The site on this target, stage II sporulation protein AA (anti-sigma F factor antagonist) from Streptomycetaceae, poses a problem of mixed chemistry. Its helices and loops set leucines and a methionine among hydroxyl groups, histidines and charged side chains. A binder has to cover greasy surface without leaving polar groups buried and unpaired.

Target sequence: MDLHEDGGLRIVRAEAELDWERSQAFAERIREAARADGARVVVDLSAAVFADSSTLHVLLEARRELADRGGRLVLAGPLGAGIRRLFDLTMTSGHFEFAADTAAARHALENGPPDHLAEREPRSPET

Starting binder, a nanobody: DVQLVESGGGLVQPGGSLRLSCAASESDISGDIMAWYRQGPGEQRELVAVILPDGGASYADSVKGRFTISRDNAKNMVYLLMSNLRPEDTAVYYCNRLLGDPWGQGTQVTVSS

Folding the sequences together gives this model.
Amino acid sequence: MDLHEDGGLRIVRAEAELDWERSQAFAERIREAARADGARVVVDLSAAVFADSSTLHVLLEARRELADRGGRLVLAGPLGAGIRRLFDLTMTSGHFEFAADTAAARHALENGPPDHLAEREPRSPET
Amino acid sequence: DVQLVESGGGLVQPGGSLRLSCAASESDISGDIMAWYRQGPGEQRELVAVILPDGGASYADSVKGRFTISRDNAKNMVYLLMSNLRPEDTAVYYCNRLLGDPWGQGTQVTVSS
């Protein structure tokens, strides 16, 4: 469930097992969260136990689409051993921004957005 | 159903170079994460290099700085340029989609003086 709606921060939580079919549904939820220009999306991987290359494709495409629209993608942990192993075995972790948990991800996105769109939707600053 | 054919292997002296090619047919691979793997004598197959659809690349530490993965999406091709080859690079090299199945025949690279 998203925390914010208009150009704000959105959180998409991964299911425990992300096989091919569930990766497609997951991709659609991310695509919906990423629809606005300048969208800031957190993908919460803390519940995920299993994922395969379909999930990696989904995450990489989301990163590209968000970057193209001035947005940002942060992957939130804590990562289970299986998920950490997936990134290690595929050598793909260097292409993503990670945060320890969703709170850390929110903090990172609120204090240092990756693009220059100063007209981002009003946020509730953590002040 | 993608079919992948590796080529360009051979016998080369230490310090030499080879360029491996991976030709894809039956399916367009331009949207796929592609990879080169290798399997040395008596060893498990290991990931060597990964290339994203947009050209971003990652490398195993053992080949970083010496190998370059690239792709030509218009030709449905992936390449591995190997420089400064060492005897420990001797292996059958395979191209595949990242974590993909099944495997092709591979191409043998032998580095020996």

Nanobody residues are numbered sequentially, not by an antibody scheme. All structures and binding outcomes here are computed, and none has been measured. Each candidate makes one or two replacements in the template, the best design so far, and is compared with it.

## Candidate 1

Does D54G/L98T compromise recognition of the target?

Prediction: Yes, severely. In the template, D54 in CDR2 forms a salt bridge with target R63, and L98 in CDR3 packs against target T90. Glycine removes the charge, threonine offers less nonpolar surface, and no reliable pose emerges. Either replacement could be responsible.

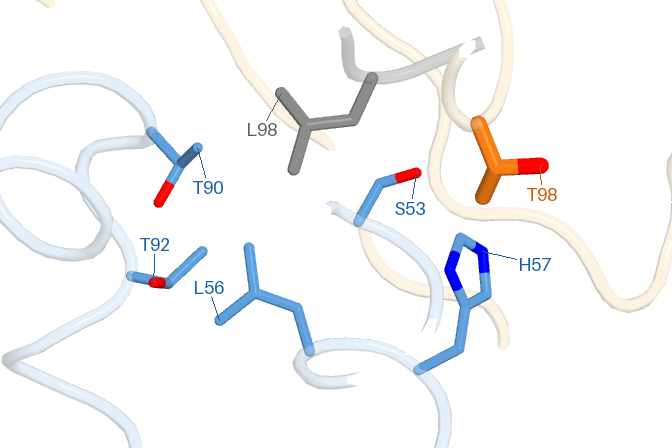
L98T overlaid on the template's pose near target L56 and T90, with the old side chain gray, the new one orange and target residues blue. Here and below, any dashes link polar atoms that lie close in one sampled model; the discussion ignores those that don't recur across predictions.

## Candidate 2

Is L99Y likely to be harmful to binding?

Prediction: Yes, likely very harmful. L99 in CDR3 rests against target S53 and T90. The variant cannot be placed with confidence, perhaps because a long, rigid ring does not fit the space leucine occupies.

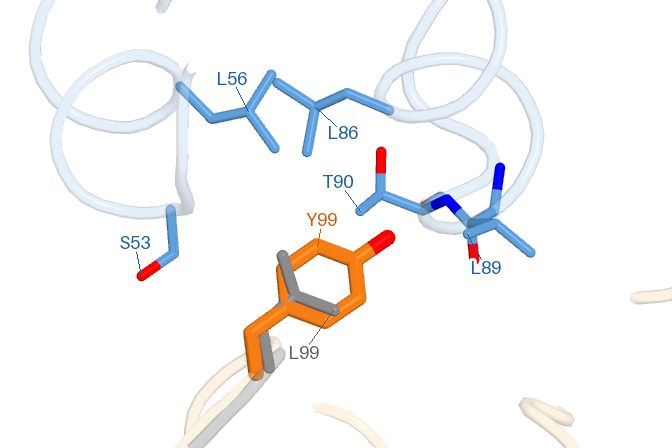
L99Y overlaid on the template's pose near target S53, L89 and T90.

## Candidate 3

Statement: L52Q would impair recognition of the target. True?

Prediction: True, and badly. L52 in CDR2 lies against target L60 and H95. Glutamine brings a polar amide to this largely hydrophobic contact, which may explain why no convincing complex forms.

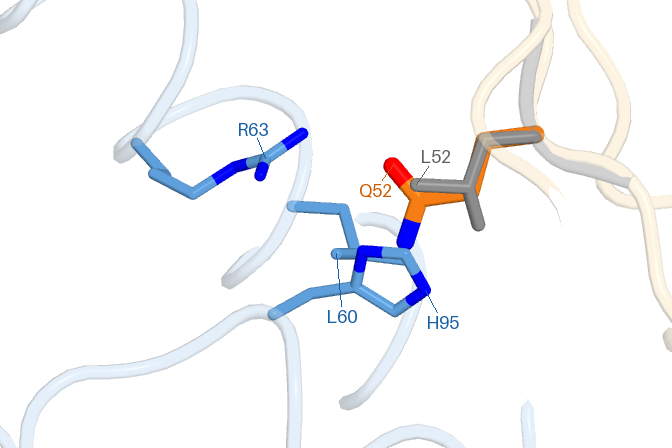
L52Q overlaid on the template's pose near target L60, R63 and H95.

## Candidate 4

Say we engineered L98E into the binder. Gain, loss, or no real change in binding?

Prediction: Loss. The leucine that covers target T90 gives way to a carboxylate, and the pose becomes uncertain. Drawing a charge out of water without a compensating partner is a plausible cost.

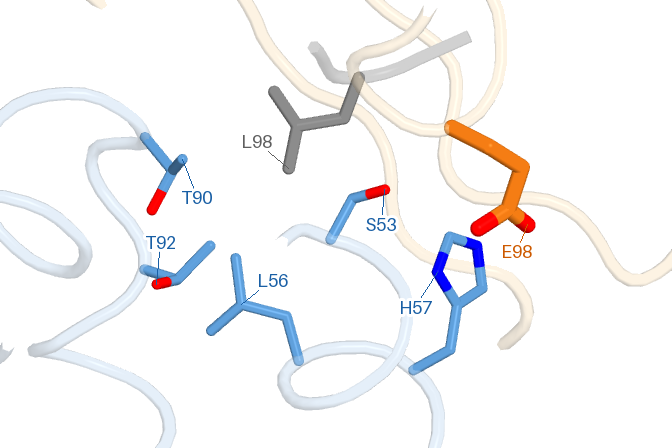
L98E overlaid on the template's pose near target H57 and T90.

## Candidate 5

Does I33Y/L98I compromise recognition of the target?

Prediction: Yes, greatly. I33 in CDR1 packs against target L56, H57 and L60, and its backbone hydrogen-bonds to H57; binder L98 meets target T90. No dependable pose remains. Tyrosine could crowd the target helix, but this pair cannot separate its effect from that of the milder leucine-to-isoleucine swap.

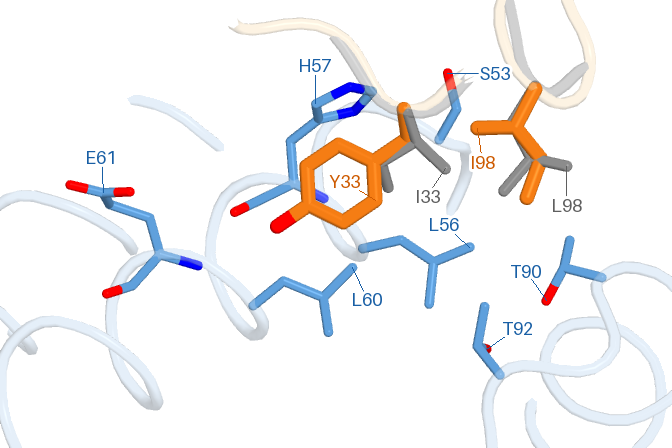
I33Y/L98I overlaid on the template's pose near target L56, H57, L60 and T90.

## Candidate 6

Is S58L likely to be harmful to binding?

Prediction: Yes, likely very harmful. S58 in CDR2 nestles against target M91 and hydrogen-bonds to both the M91 backbone and target H95. Leucine is bulkier and has no hydroxyl, which probably explains the lack of a credible pose.

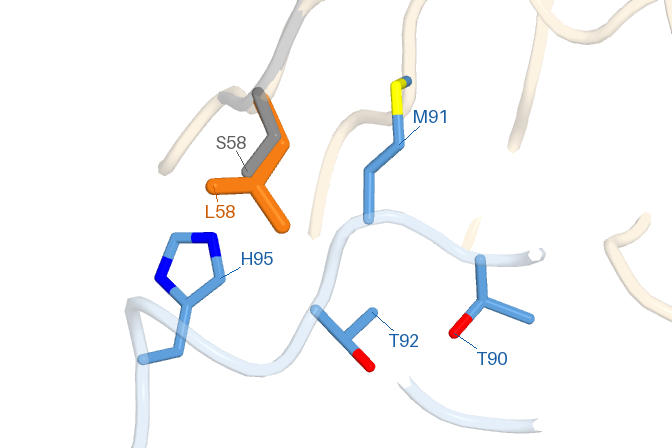
S58L overlaid on the template's pose near target M91 and H95.

## Candidate 7

Statement: A57Y would impair recognition of the target. True?

Prediction: Not true; recognition would improve. A57 in CDR2 only grazes target H95. With tyrosine the pose shifts, and the residue packs against target E121 while its backbone hydrogen-bonds to H95. The benefit may come from the ring's reach, the repositioning or both. A57Y joins the template.

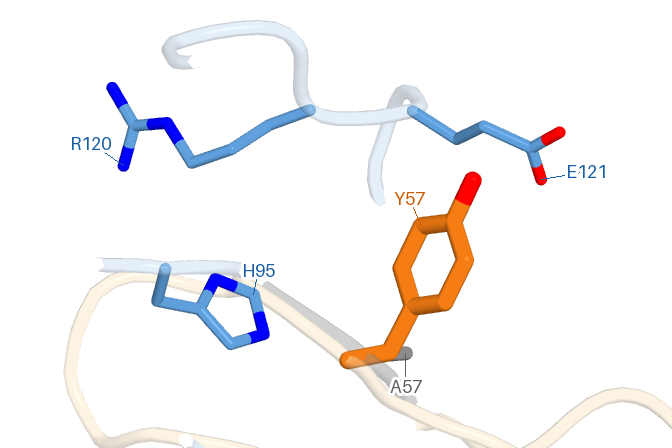
A57Y near target H95, R120 and E121, with the old binder overlaid on the new pose.

## Candidate 8

Say we engineered S58G into the binder. Gain, loss, or no real change in binding?

Prediction: A large loss. Glycine has no side chain to take over serine's hydrogen bonds to target M91 and H95, and the model finds no secure pose. Being small is apparently not enough here.

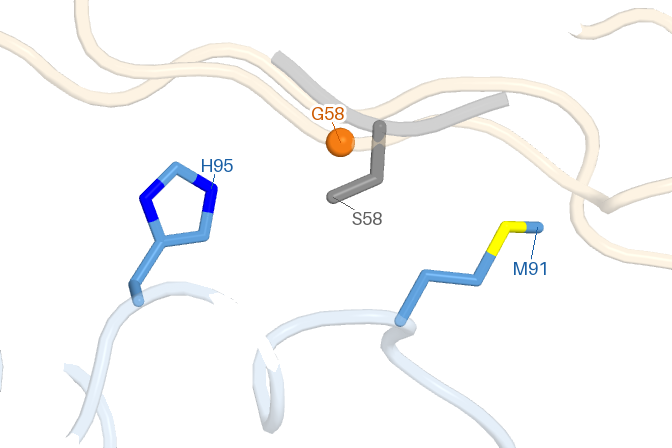
S58G beside target M91 and H95.

## Candidate 9

Does S58N compromise recognition of the target?

Prediction: Yes, severely. Asparagine can form hydrogen bonds, yet no trustworthy pose results. Its larger amide probably cannot reproduce the geometry serine achieves with the target's M91 backbone and H95.

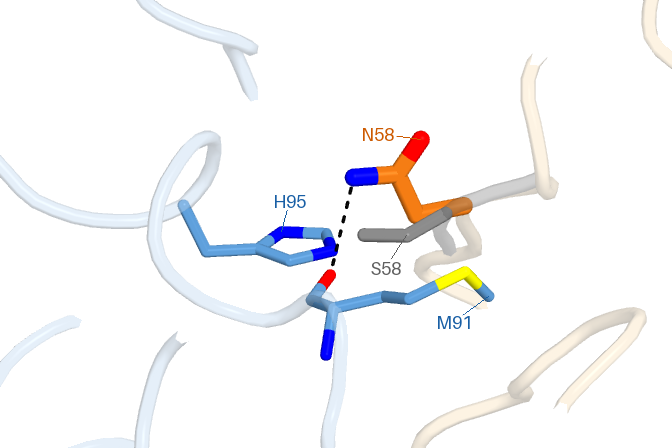
S58N beside target M91 and H95.

## Candidate 10

Is V50Y/S58T likely to be harmful to binding?

Prediction: Yes, likely very harmful. V50 in CDR2 just brushes target T90 and M91, while binder S58 bonds to target M91 and H95. Both replacements add bulk around the same methionine, and the binder's placement becomes unreliable. Crowding is plausible, though neither replacement can be singled out.

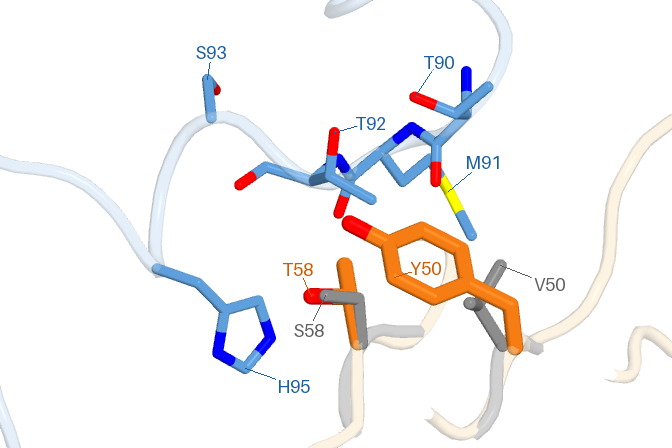
V50Y/S58T overlaid on the template's pose near target T90, M91 and H95.

## Candidate 11

Statement: S58T alone would impair recognition of the target. True?

Prediction: True, recognition would be impaired. Threonine keeps both hydrogen bonds and the packing on target M91, and also touches target P122. Binder L99 regains a contact with target S53 that the current template lacks. These contacts do not explain the decline, though the extra methyl group may strain a close fit. The milder loss suggests that V50Y adds to the damage in candidate 10.

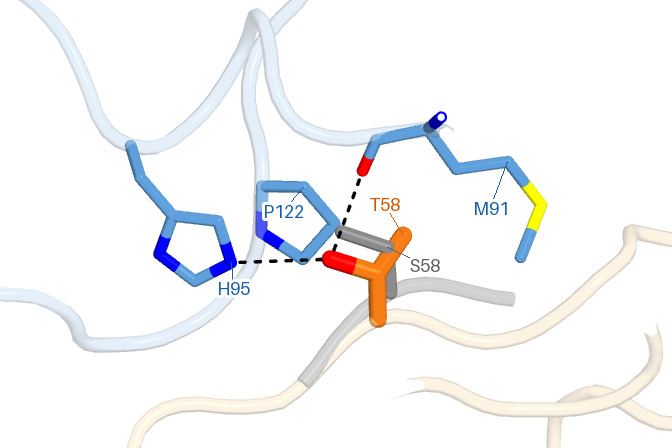
S58T beside target M91, H95 and P122.

## Candidate 12

Say we engineered V50I/Y59L into the binder. Gain, loss, or no real change in binding?

Prediction: Gain. Where valine scarcely reaches the target, I50 packs against its M91 and T92. CDR2 position 59 only skims M91, whether tyrosine or leucine. Elsewhere, binder L99 picks up target S53, and binder I33 loses its hydrogen bond to target H57. Better filling at position 50 is an attractive explanation, but neither replacement is tested alone. Both enter the template.

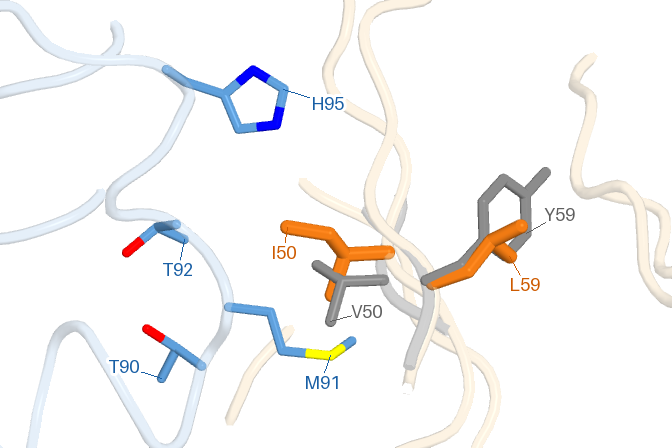
V50I/Y59L beside target T90, M91 and T92.

## Candidate 13

Does D54N compromise recognition of the target?

Prediction: Yes, greatly. Asparagine has nearly the shape of aspartate but no charge for the salt bridge to target R63, and a dependable pose is lost. This points to the charge itself, and suggests that D54G could suffice to explain candidate 1.

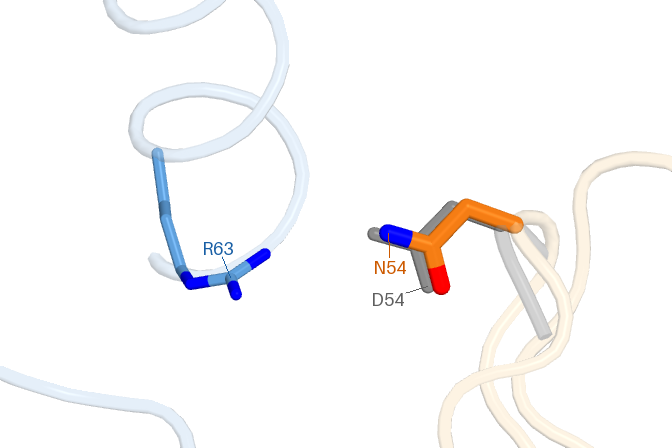
D54N overlaid on the template's pose near target R63.

## Candidate 14

Is S58G likely to be harmful to binding in the updated template?

Prediction: Yes, likely very harmful again. Serine still bonds to target M91 and H95, and glycine again leaves the pose unresolved. The nearby V50I/Y59L replacements do not appear to compensate for the missing hydroxyl.

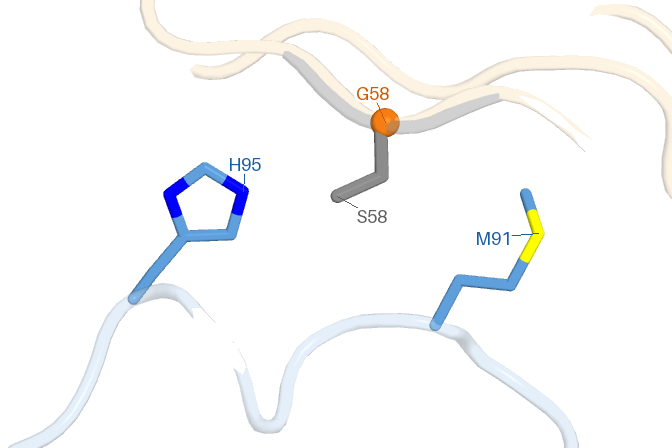
S58G overlaid on the template's pose near target M91 and H95.

## Candidate 15

Statement: L98I alone would impair recognition of the target. True?

Prediction: Not true; recognition would improve. Isoleucine packs against target T90 just as leucine does. Binder I33 recovers its backbone hydrogen bond to target H57, while binder L99 lets go of target S53. Branching nearer the backbone may seat the binder more favorably. The result casts suspicion on I33Y in candidate 5, although the template differs. L98I is carried forward.

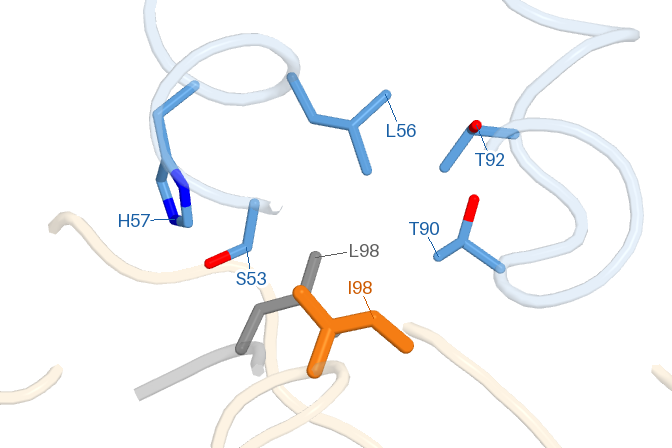
L98I beside target L56, H57 and T90.

## Candidate 16

Say we engineered Y57S/L99A into the binder. Gain, loss, or no real change in binding?

Prediction: A large loss. In this template, Y57 hydrogen-bonds through its backbone to target H95, and L99 packs against target T90. Shrinking both leaves no convincing pose. Serine could in principle keep a backbone bond, whereas alanine lacks leucine's reach, but their separate effects are unknown.

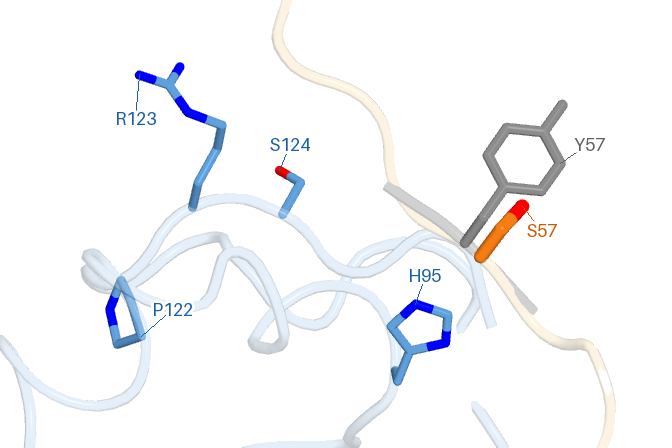
Y57S beside target H95, P122 and R123.

## What the target asks of a binder

The best design overall is candidate 15, which carries V50I/A57Y/Y59L/L98I. Its interface is modelled with confidence, and it is predicted to bind far better than the starting nanobody.

Final sequence: DVQLVESGGGLVQPGGSLRLSCAASESDISGDIMAWYRQGPGEQRELVAIILPDGGYSLADSVKGRFTISRDNAKNMVYLLMSNLRPEDTAVYYCNRILGDPWGQGTQVTVSS

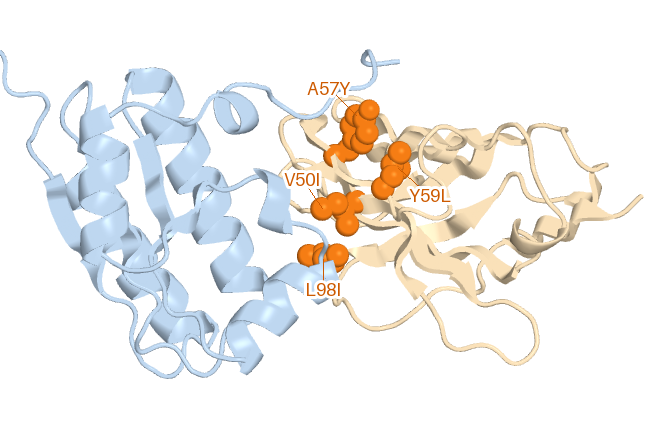
The whole final complex, with the target pale blue, the binder pale orange and side chains that differ from the start as orange spheres.

The predictions favor medium-sized aliphatic side chains over much of this site. Binder I33 and L52 cover target L60 and its flanking histidines, H57 and H95. Binder I50, framework L47, I98 and L99 cover the target stretch from T90 to T92. Tyrosine is preferred to alanine at binder position 57, although its contact with target E121 does not persist in the final model.

Two polar positions appear exacting. Binder position 54 needs a negative charge opposite target R63. Position 58 needs serine's compact hydroxyl for the target's M91 backbone and H95, with even threonine falling short.

The predictions argue against glutamine at binder position 52, glutamate at 98 and tyrosine at 99. Tyrosine at 33 or 50 and alanine at 99 also look risky, though each is tested only alongside another replacement.